The target is the ribosomal protein eL8/eL30/eS12/Gadd45 domain-containing protein from Bacillota.

Target sequence: MTHCARSLQPIMNSKLNSAIGFAMKAGKLVSGDFSVEKTVRARKAKLALIDSEASDNTKDKYRSMCENAGIALIEVEELGRWIGKPGRMIAAATDEQFTTMIKRASAQE

Starting minibinder sequence: SEEKERRLIDLFIDYLKNIMRAFHREYRRQARALSSPGAKAALKREFDEEMLAFLKEEIEEVAKEFKVDLEKLKARAKEAEEEVRREAAVKEAQ

Predicted complex (target, then binder):
């Protein structure tokens, strides 16, 4: 039994943020509207990440794009911080292993 | 290549360190609400158990997924755990 279930949320957030940073340092993320759109439309994106502070219009755009491409879209707080590119609102993973790692971290179990 | 594996291991060790630091930070945050040394010790044991279980699972998963040497990864992770624990001990003494 985990009496710390809710108190572990900062640790779960750290898992996700660290996996994103790992993928970026390994060269397996692209970021920015143009690069992400191009990568998704070319069917090279395995997963998309969007900043939780992105506008509703931006979120709707990428939700539709990812749905059409059959890939997941995960909301991430302070995405630009964790990829080392402040202000970036969108990124995409191009690698299956890093996609699996990020999805697992986001599931919070 | 062995250079590629070493770089992946280095990056993964940094990843593990970040998460271990988060475990120690959360312990310190919760421990501030406790006055009993016994209660603090019990809480620390719980966090250490959770952290070590996490490390065991992550090391095995990453070695499998990324095809890196499991024993080399374990050795590096043990060194990282000891390093982070020393860092945390300094902060707890403050």
């Amino acid at each position: 039994m985990t009496h710390c279930a809710r108190s572990l949320q900062p640790i779960m957030n750290s898992k996700l943020n660290s996996a994103i940073g790992f993928a970026m340092k390994a060269g397996k993320l692209v970021s920015g509207d143009f690069s992400v759109e191009k990568t998704v439309r070319a069917r090279k994106a395995k997963l998309a990440l969007i900043d939780s502070e992105a506008s509703d219009n931006t979120k709707d755009k990428y939700r539709s794009m990812c749905e059409n491409a059959g890939i997941a879209l995960i909301e991430v707080e302070e995405l630009g911080r964790w990829i080392g590119k402040p202000g970036r609102m969108i990124a995409a993973a191009t690698d299956e292993q890093f996609t699996t790692m990020i999805k697992r971290a986001s599931a919070q179990e | 290549s062995e250079e590629k594996e070493r770089r992946l291991i280095d990056l993964f060790i940094d990843y593990l360190k970040n998460i271990m630091r988060a475990f120690h930070r959360e312990y310190r945050r919760q421990a501030r609400a406790l006055s009993s040394p016994g209660a603090k010790a019990a809480l620390k044991r719980e966090f250490d158990e959770e952290m070590l279980a996490f490390l065991k699972e992550e090391i095995e998963e990453v070695a499998k997924e990324f095809k890196v040497d499991l024993e080399k990864l374990k050795a590096r992770a043990k060194e990282a755990e000891e390093e982070v624990r020393r860092e945390a001990a300094v902060k707890e003494a403050q």

All structures and binding outcomes described here are computed predictions, with no experimental measurements behind them.

The first candidate carries L8->H in helix 1 of the binder, where the leucine rests against target F22. The substitution is predicted to weaken binding greatly, so the starting design remains the current lead. Histidine only grazes F22. A likely explanation is that the aromatic ring is better covered by a nonpolar leucine than by a polar imidazole, which is costly to withdraw from water.

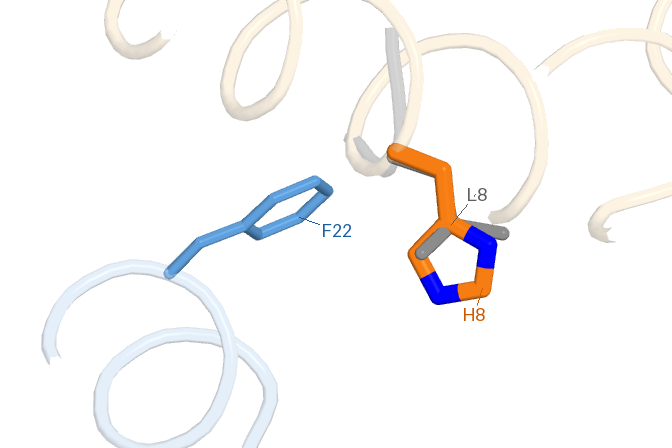
Binder L8->H beside target F22, with the old side chain in gray, the new one in orange and the target in blue. Each close-up shows one of several predicted models, with close polar atoms joined by dashes; the text goes by what most predictions agree on, which may be fewer bonds.

N18->P replaces a helix 1 asparagine that lightly brushes target S14 and S18. The modelled interface deteriorates, and the asparagine stays. Although the backbone at the new proline forms a hydrogen bond with target S14, binder E65 loses its packing against target T100. Proline lacks the amide hydrogen that a regular helix needs, so it may distort this stretch of the binder.

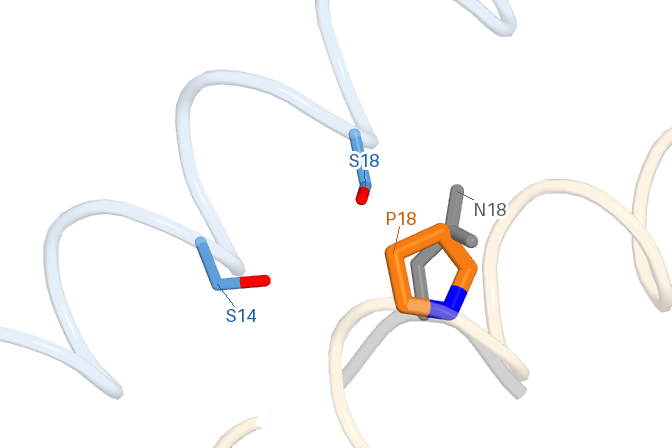
Binder N18->P, shown with target S14 and S18.

In helix 2, binder E65 lies against target T100 and forms a salt bridge with target R104. The substitution E65->L is predicted to boost binding, and this candidate becomes the current lead. Leucine gives up the salt bridge, keeps the contact with T100 and adds one with target Q97. Nonpolar packing along this target helix is probably worth more than the ion pair, since charged groups near the surface already interact well with water.

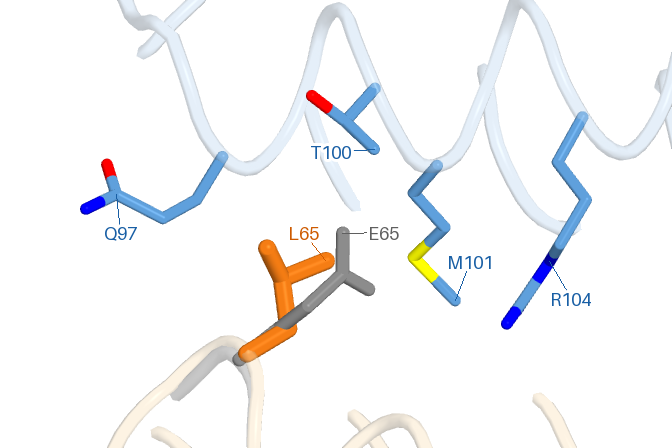
Binder E65->L among target Q97, T100, M101 and R104.

The next candidate adds A22->M to the new lead, lengthening a helix 1 side chain that contacts target I11. Predicted binding diminishes, and the substitution is dropped. Methionine lies against target S14 instead of I11, while binder F47 gains a contact with target L8. The small alanine may allow a close approach between the helices that a longer side chain disturbs.

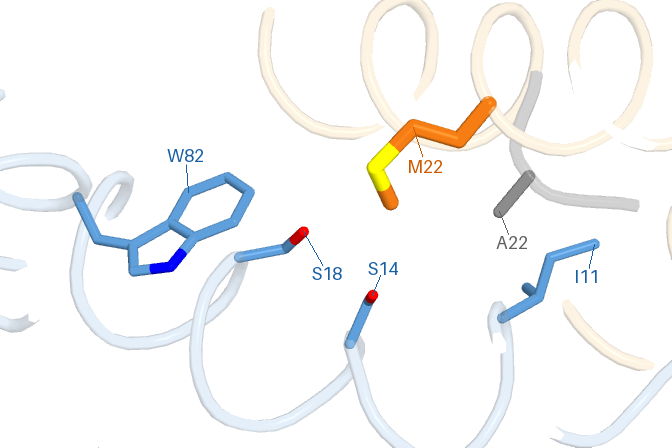
Binder A22->M with target I11, S14, S18 and W82.

Farther along helix 1, Q30->S shortens a glutamine that leans on target R6 in the current lead. The modelled interface is about as good as before, and the lead keeps glutamine. Serine only just reaches target S7. Elsewhere, binder I19, E26 and F47 pick up contacts with target S14, P10 and S7, respectively. These gains may offset a small loss, or the glutamine may contribute little in the first place.

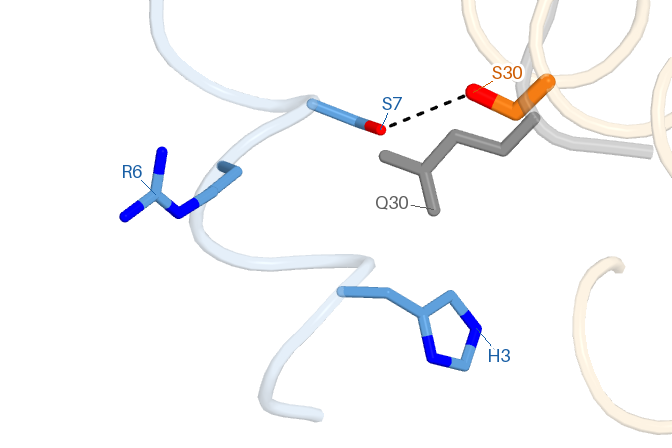
Binder Q30->S near target H3, R6 and S7.

A53->L enlarges a helix 2 residue that has no consistent contact with the target. Predicted binding is essentially unchanged, so the substitution is not carried forward. Leucine finds no stable partner either, which suggests that extra hydrophobic surface brings little unless the target is positioned to bury it.

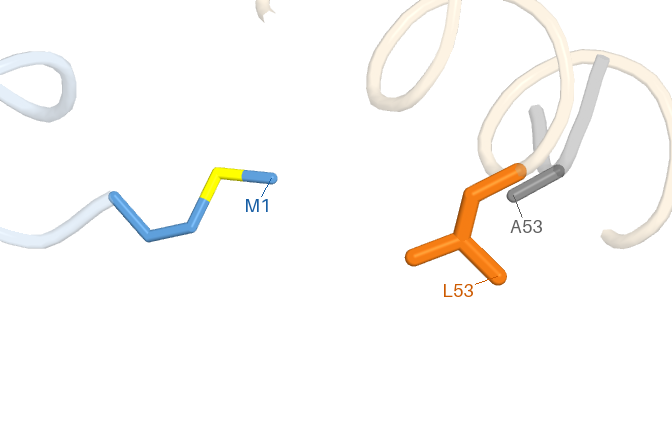
Binder A53->L, shown with target M1.

Binder L11, in helix 1, sits against target F22, K25 and A26. With L11->H, the modelled interface deteriorates, and the lead retains leucine. Histidine still meets F22 and K25 but no longer reaches A26, and binder F66 loses contact with target M101. A flat, polar ring seems less suited than a branched aliphatic group to this patch, where even the lysine offers a stretch of hydrocarbon.

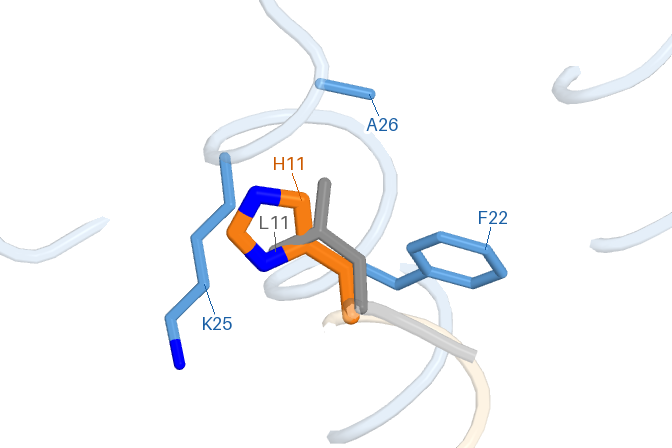
Binder L11->H against target F22, K25 and A26.

E26->K reverses the charge of a helix 1 residue that touches target I11. This candidate is predicted to diminish binding and is set aside. Lysine contacts target S7 instead, while binder Y15 gains a contact with target K15 and binder F54 gains one with target M12. A positive charge may be unfavorable near target R6, although the contacts alone do not establish the cause.

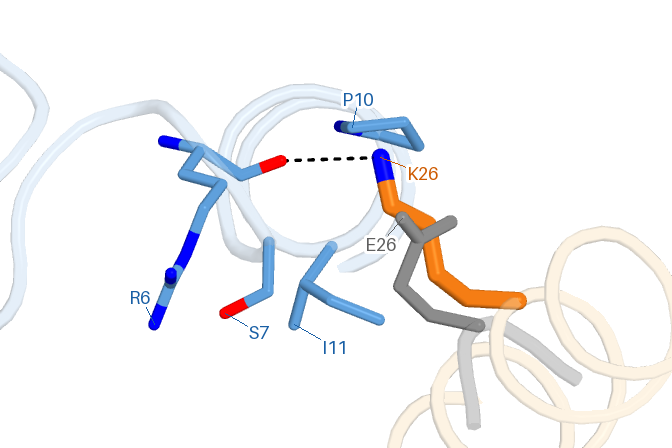
Binder E26->K with target R6, S7, P10 and I11.

In helix 3, A75->R places a long, charged side chain where alanine makes no lasting contact with the target. The prediction for binding hardly moves, and the current lead stands. Arginine also stays clear of the target, which probably explains the result. Elsewhere, binder Q30 gains a hydrogen bond to target S7 and binder F66 loses its contact with target M101, with no evident net effect.

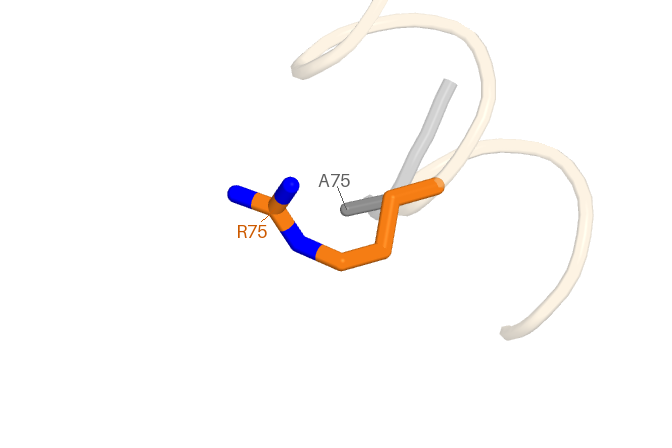
Binder A75->R, with no target residue close enough to be drawn.

Binder E50, in helix 2, rests against M1 at the target's amino terminus. The modelled interface improves with E50->T, which joins L65 in the current lead. Threonine has no consistent target contact in this candidate, so the contacts do not explain the gain. One possibility is that a shorter, uncharged side chain is easier to accommodate beside the start of the target chain.

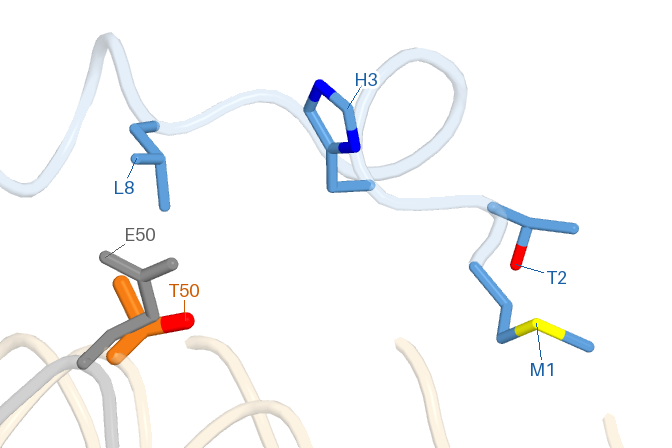
Binder E50->T near target M1, T2, H3 and L8.

Q30->E puts a negative charge on a helix 1 side chain that now only skims target S7. Predicted binding stays about level, and glutamine is retained. The glutamate forms a salt bridge with target R6 and a hydrogen bond with S7. These interactions may merely repay the cost of displacing water and immobilizing flexible side chains. Together with the serine candidate, this suggests a position that tolerates different polar residues.

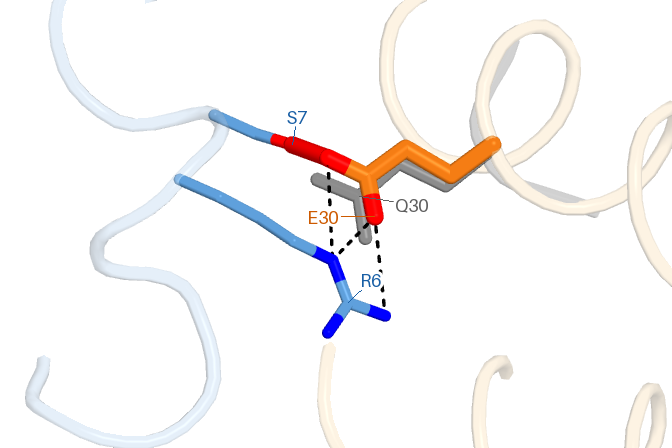
Binder Q30->E beside target R6 and S7.

Y15->L replaces a helix 1 tyrosine that spans target S18, A19, F22 and M101. The modelled interface deteriorates sharply, and the lead keeps its tyrosine. Leucine holds on to S18 and F22 but loses A19 and M101, and a new contact between binder F23 and target L8 does not compensate. The long aromatic side chain probably matters because it bridges two target helices, a reach that leucine lacks.

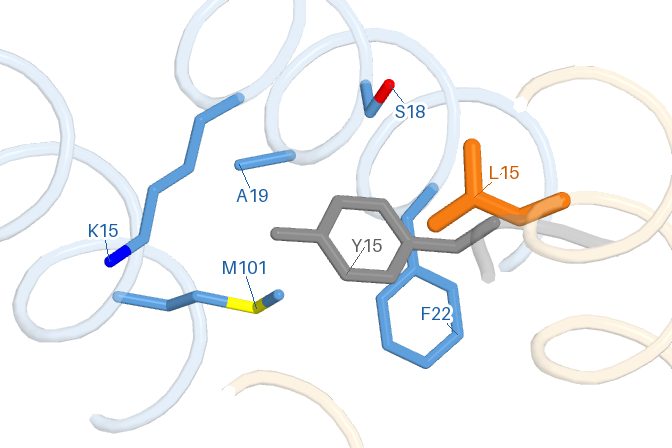
Binder Y15->L among target K15, S18, A19, F22 and M101.

In the current lead, binder E26 makes only glancing contact with target S7, P10 and I11. E26->Q removes its charge while preserving its approximate shape. No appreciable change in binding is predicted, and glutamate stays. Glutamine settles against S7 and I11. Since the negative charge appears dispensable, the earlier lysine result more likely reflects the added positive charge or the longer side chain.

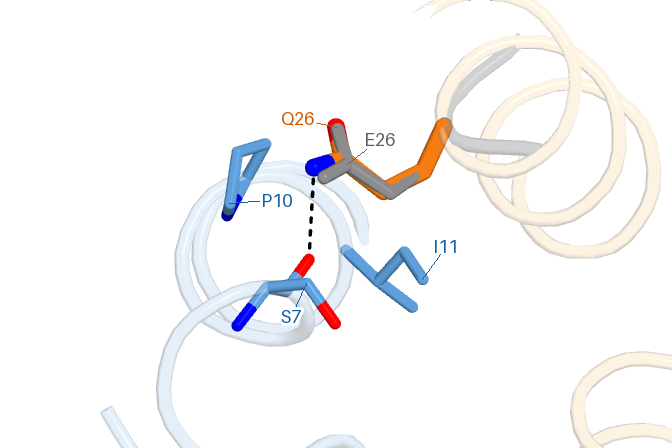
Binder E26->Q with target S7, P10 and I11.

L43->Y introduces an aromatic ring in helix 2, where leucine has no regular partner on the target. The modelled interface neither improves nor deteriorates noticeably, so the lead is unchanged. Tyrosine reaches target C4, while binder F54 gains a contact with target I11 and binder L65 gains one with target M101. The added contacts may bury too little surface to matter.

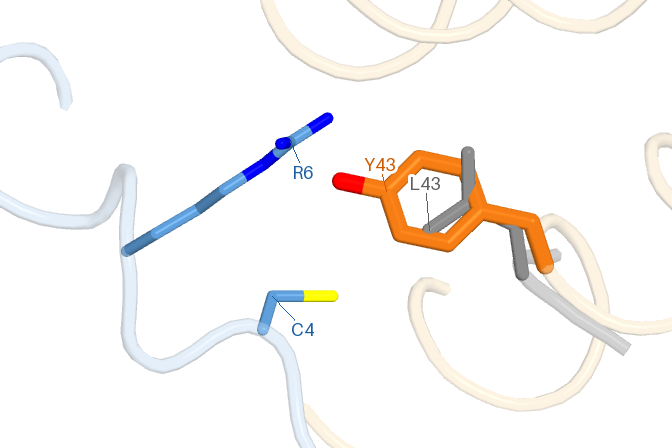
Binder L43->Y near target C4 and R6.

Another candidate, L11->F, alters the helix 1 leucine that nestles against target F22, K25 and A26. It is predicted to weaken binding severely and is discarded. Phenylalanine touches the same residues, so a loss of partners cannot account for the result. With histidine also disfavored here, the likely issue is shape: a rigid ring may fit poorly even when it is hydrophobic.

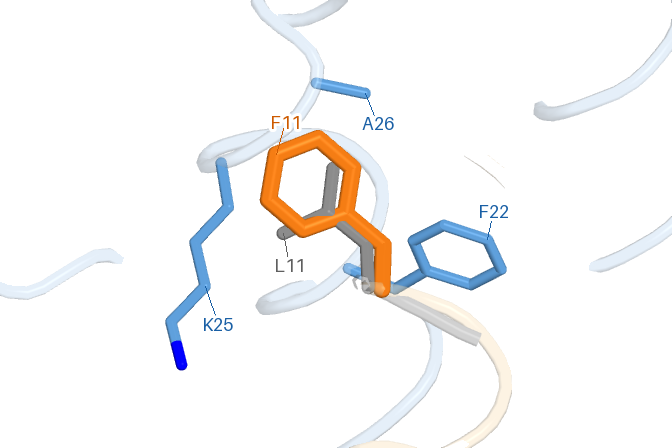
Binder L11->F against target F22, K25 and A26.

At the neighboring binder position, F12->I replaces an aromatic side chain that contacts target F22 and M101. The substitution is predicted to strengthen binding and enters the current lead. Isoleucine itself touches only F22, but binder L65 now reaches target M101, binder F66 reaches target F22, and binder F23 meets target L8. The smaller side chain may let helix 2 settle more closely over the target's hydrophobic surface.

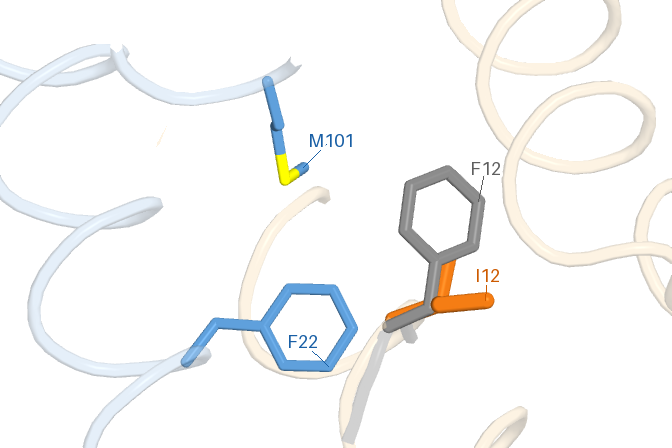
Binder F12->I beside target F22 and M101.

The best design of the series combines E65->L, E50->T and F12->I. It is predicted to bind far better than the starting design, and its interface is modelled with confidence.

Final minibinder sequence: SEEKERRLIDLIIDYLKNIMRAFHREYRRQARALSSPGAKAALKREFDETMLAFLKEEIEEVAKLFKVDLEKLKARAKEAEEEVRREAAVKEAQ

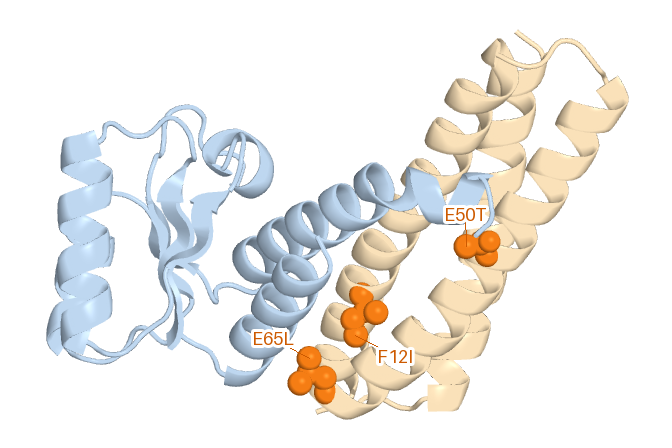
The final complex, with the target in pale blue, the binder in pale orange and the substituted side chains I12, T50 and L65 as orange spheres.

The predictions favor a binder that covers the target surface around F22 and M101 with closely fitted, largely nonpolar side chains. On binder helix 1, this means leucine at positions 8 and 11, isoleucine in preference to phenylalanine at 12, and tyrosine at 15 to reach both target A19 and M101. On helix 2, leucine is favored over glutamate at 65, where it lies against target Q97, T100 and M101 alongside binder F66.

Toward the target's amino terminus, the predictions prefer a small alanine at binder position 22, against target I11, and threonine at 50, which touches target C4 in the final model. That model also shows packing by binder I19, F23, F47 and F54, hydrogen bonds from binder E46 to the start of the target chain, and salt bridges from binder E58 and E61 to target K15 and R104, respectively. Like F66, these binder residues are not varied, so their individual importance is unknown.

The substitutions to avoid, according to the predictions, are histidine at binder position 8, either of the tested rings at 11, leucine at 15, proline at 18, methionine at 22 and lysine at 26. Positions 30, 43, 53 and 75 tolerate the replacements tried but offer no predicted gain, even where new contacts form.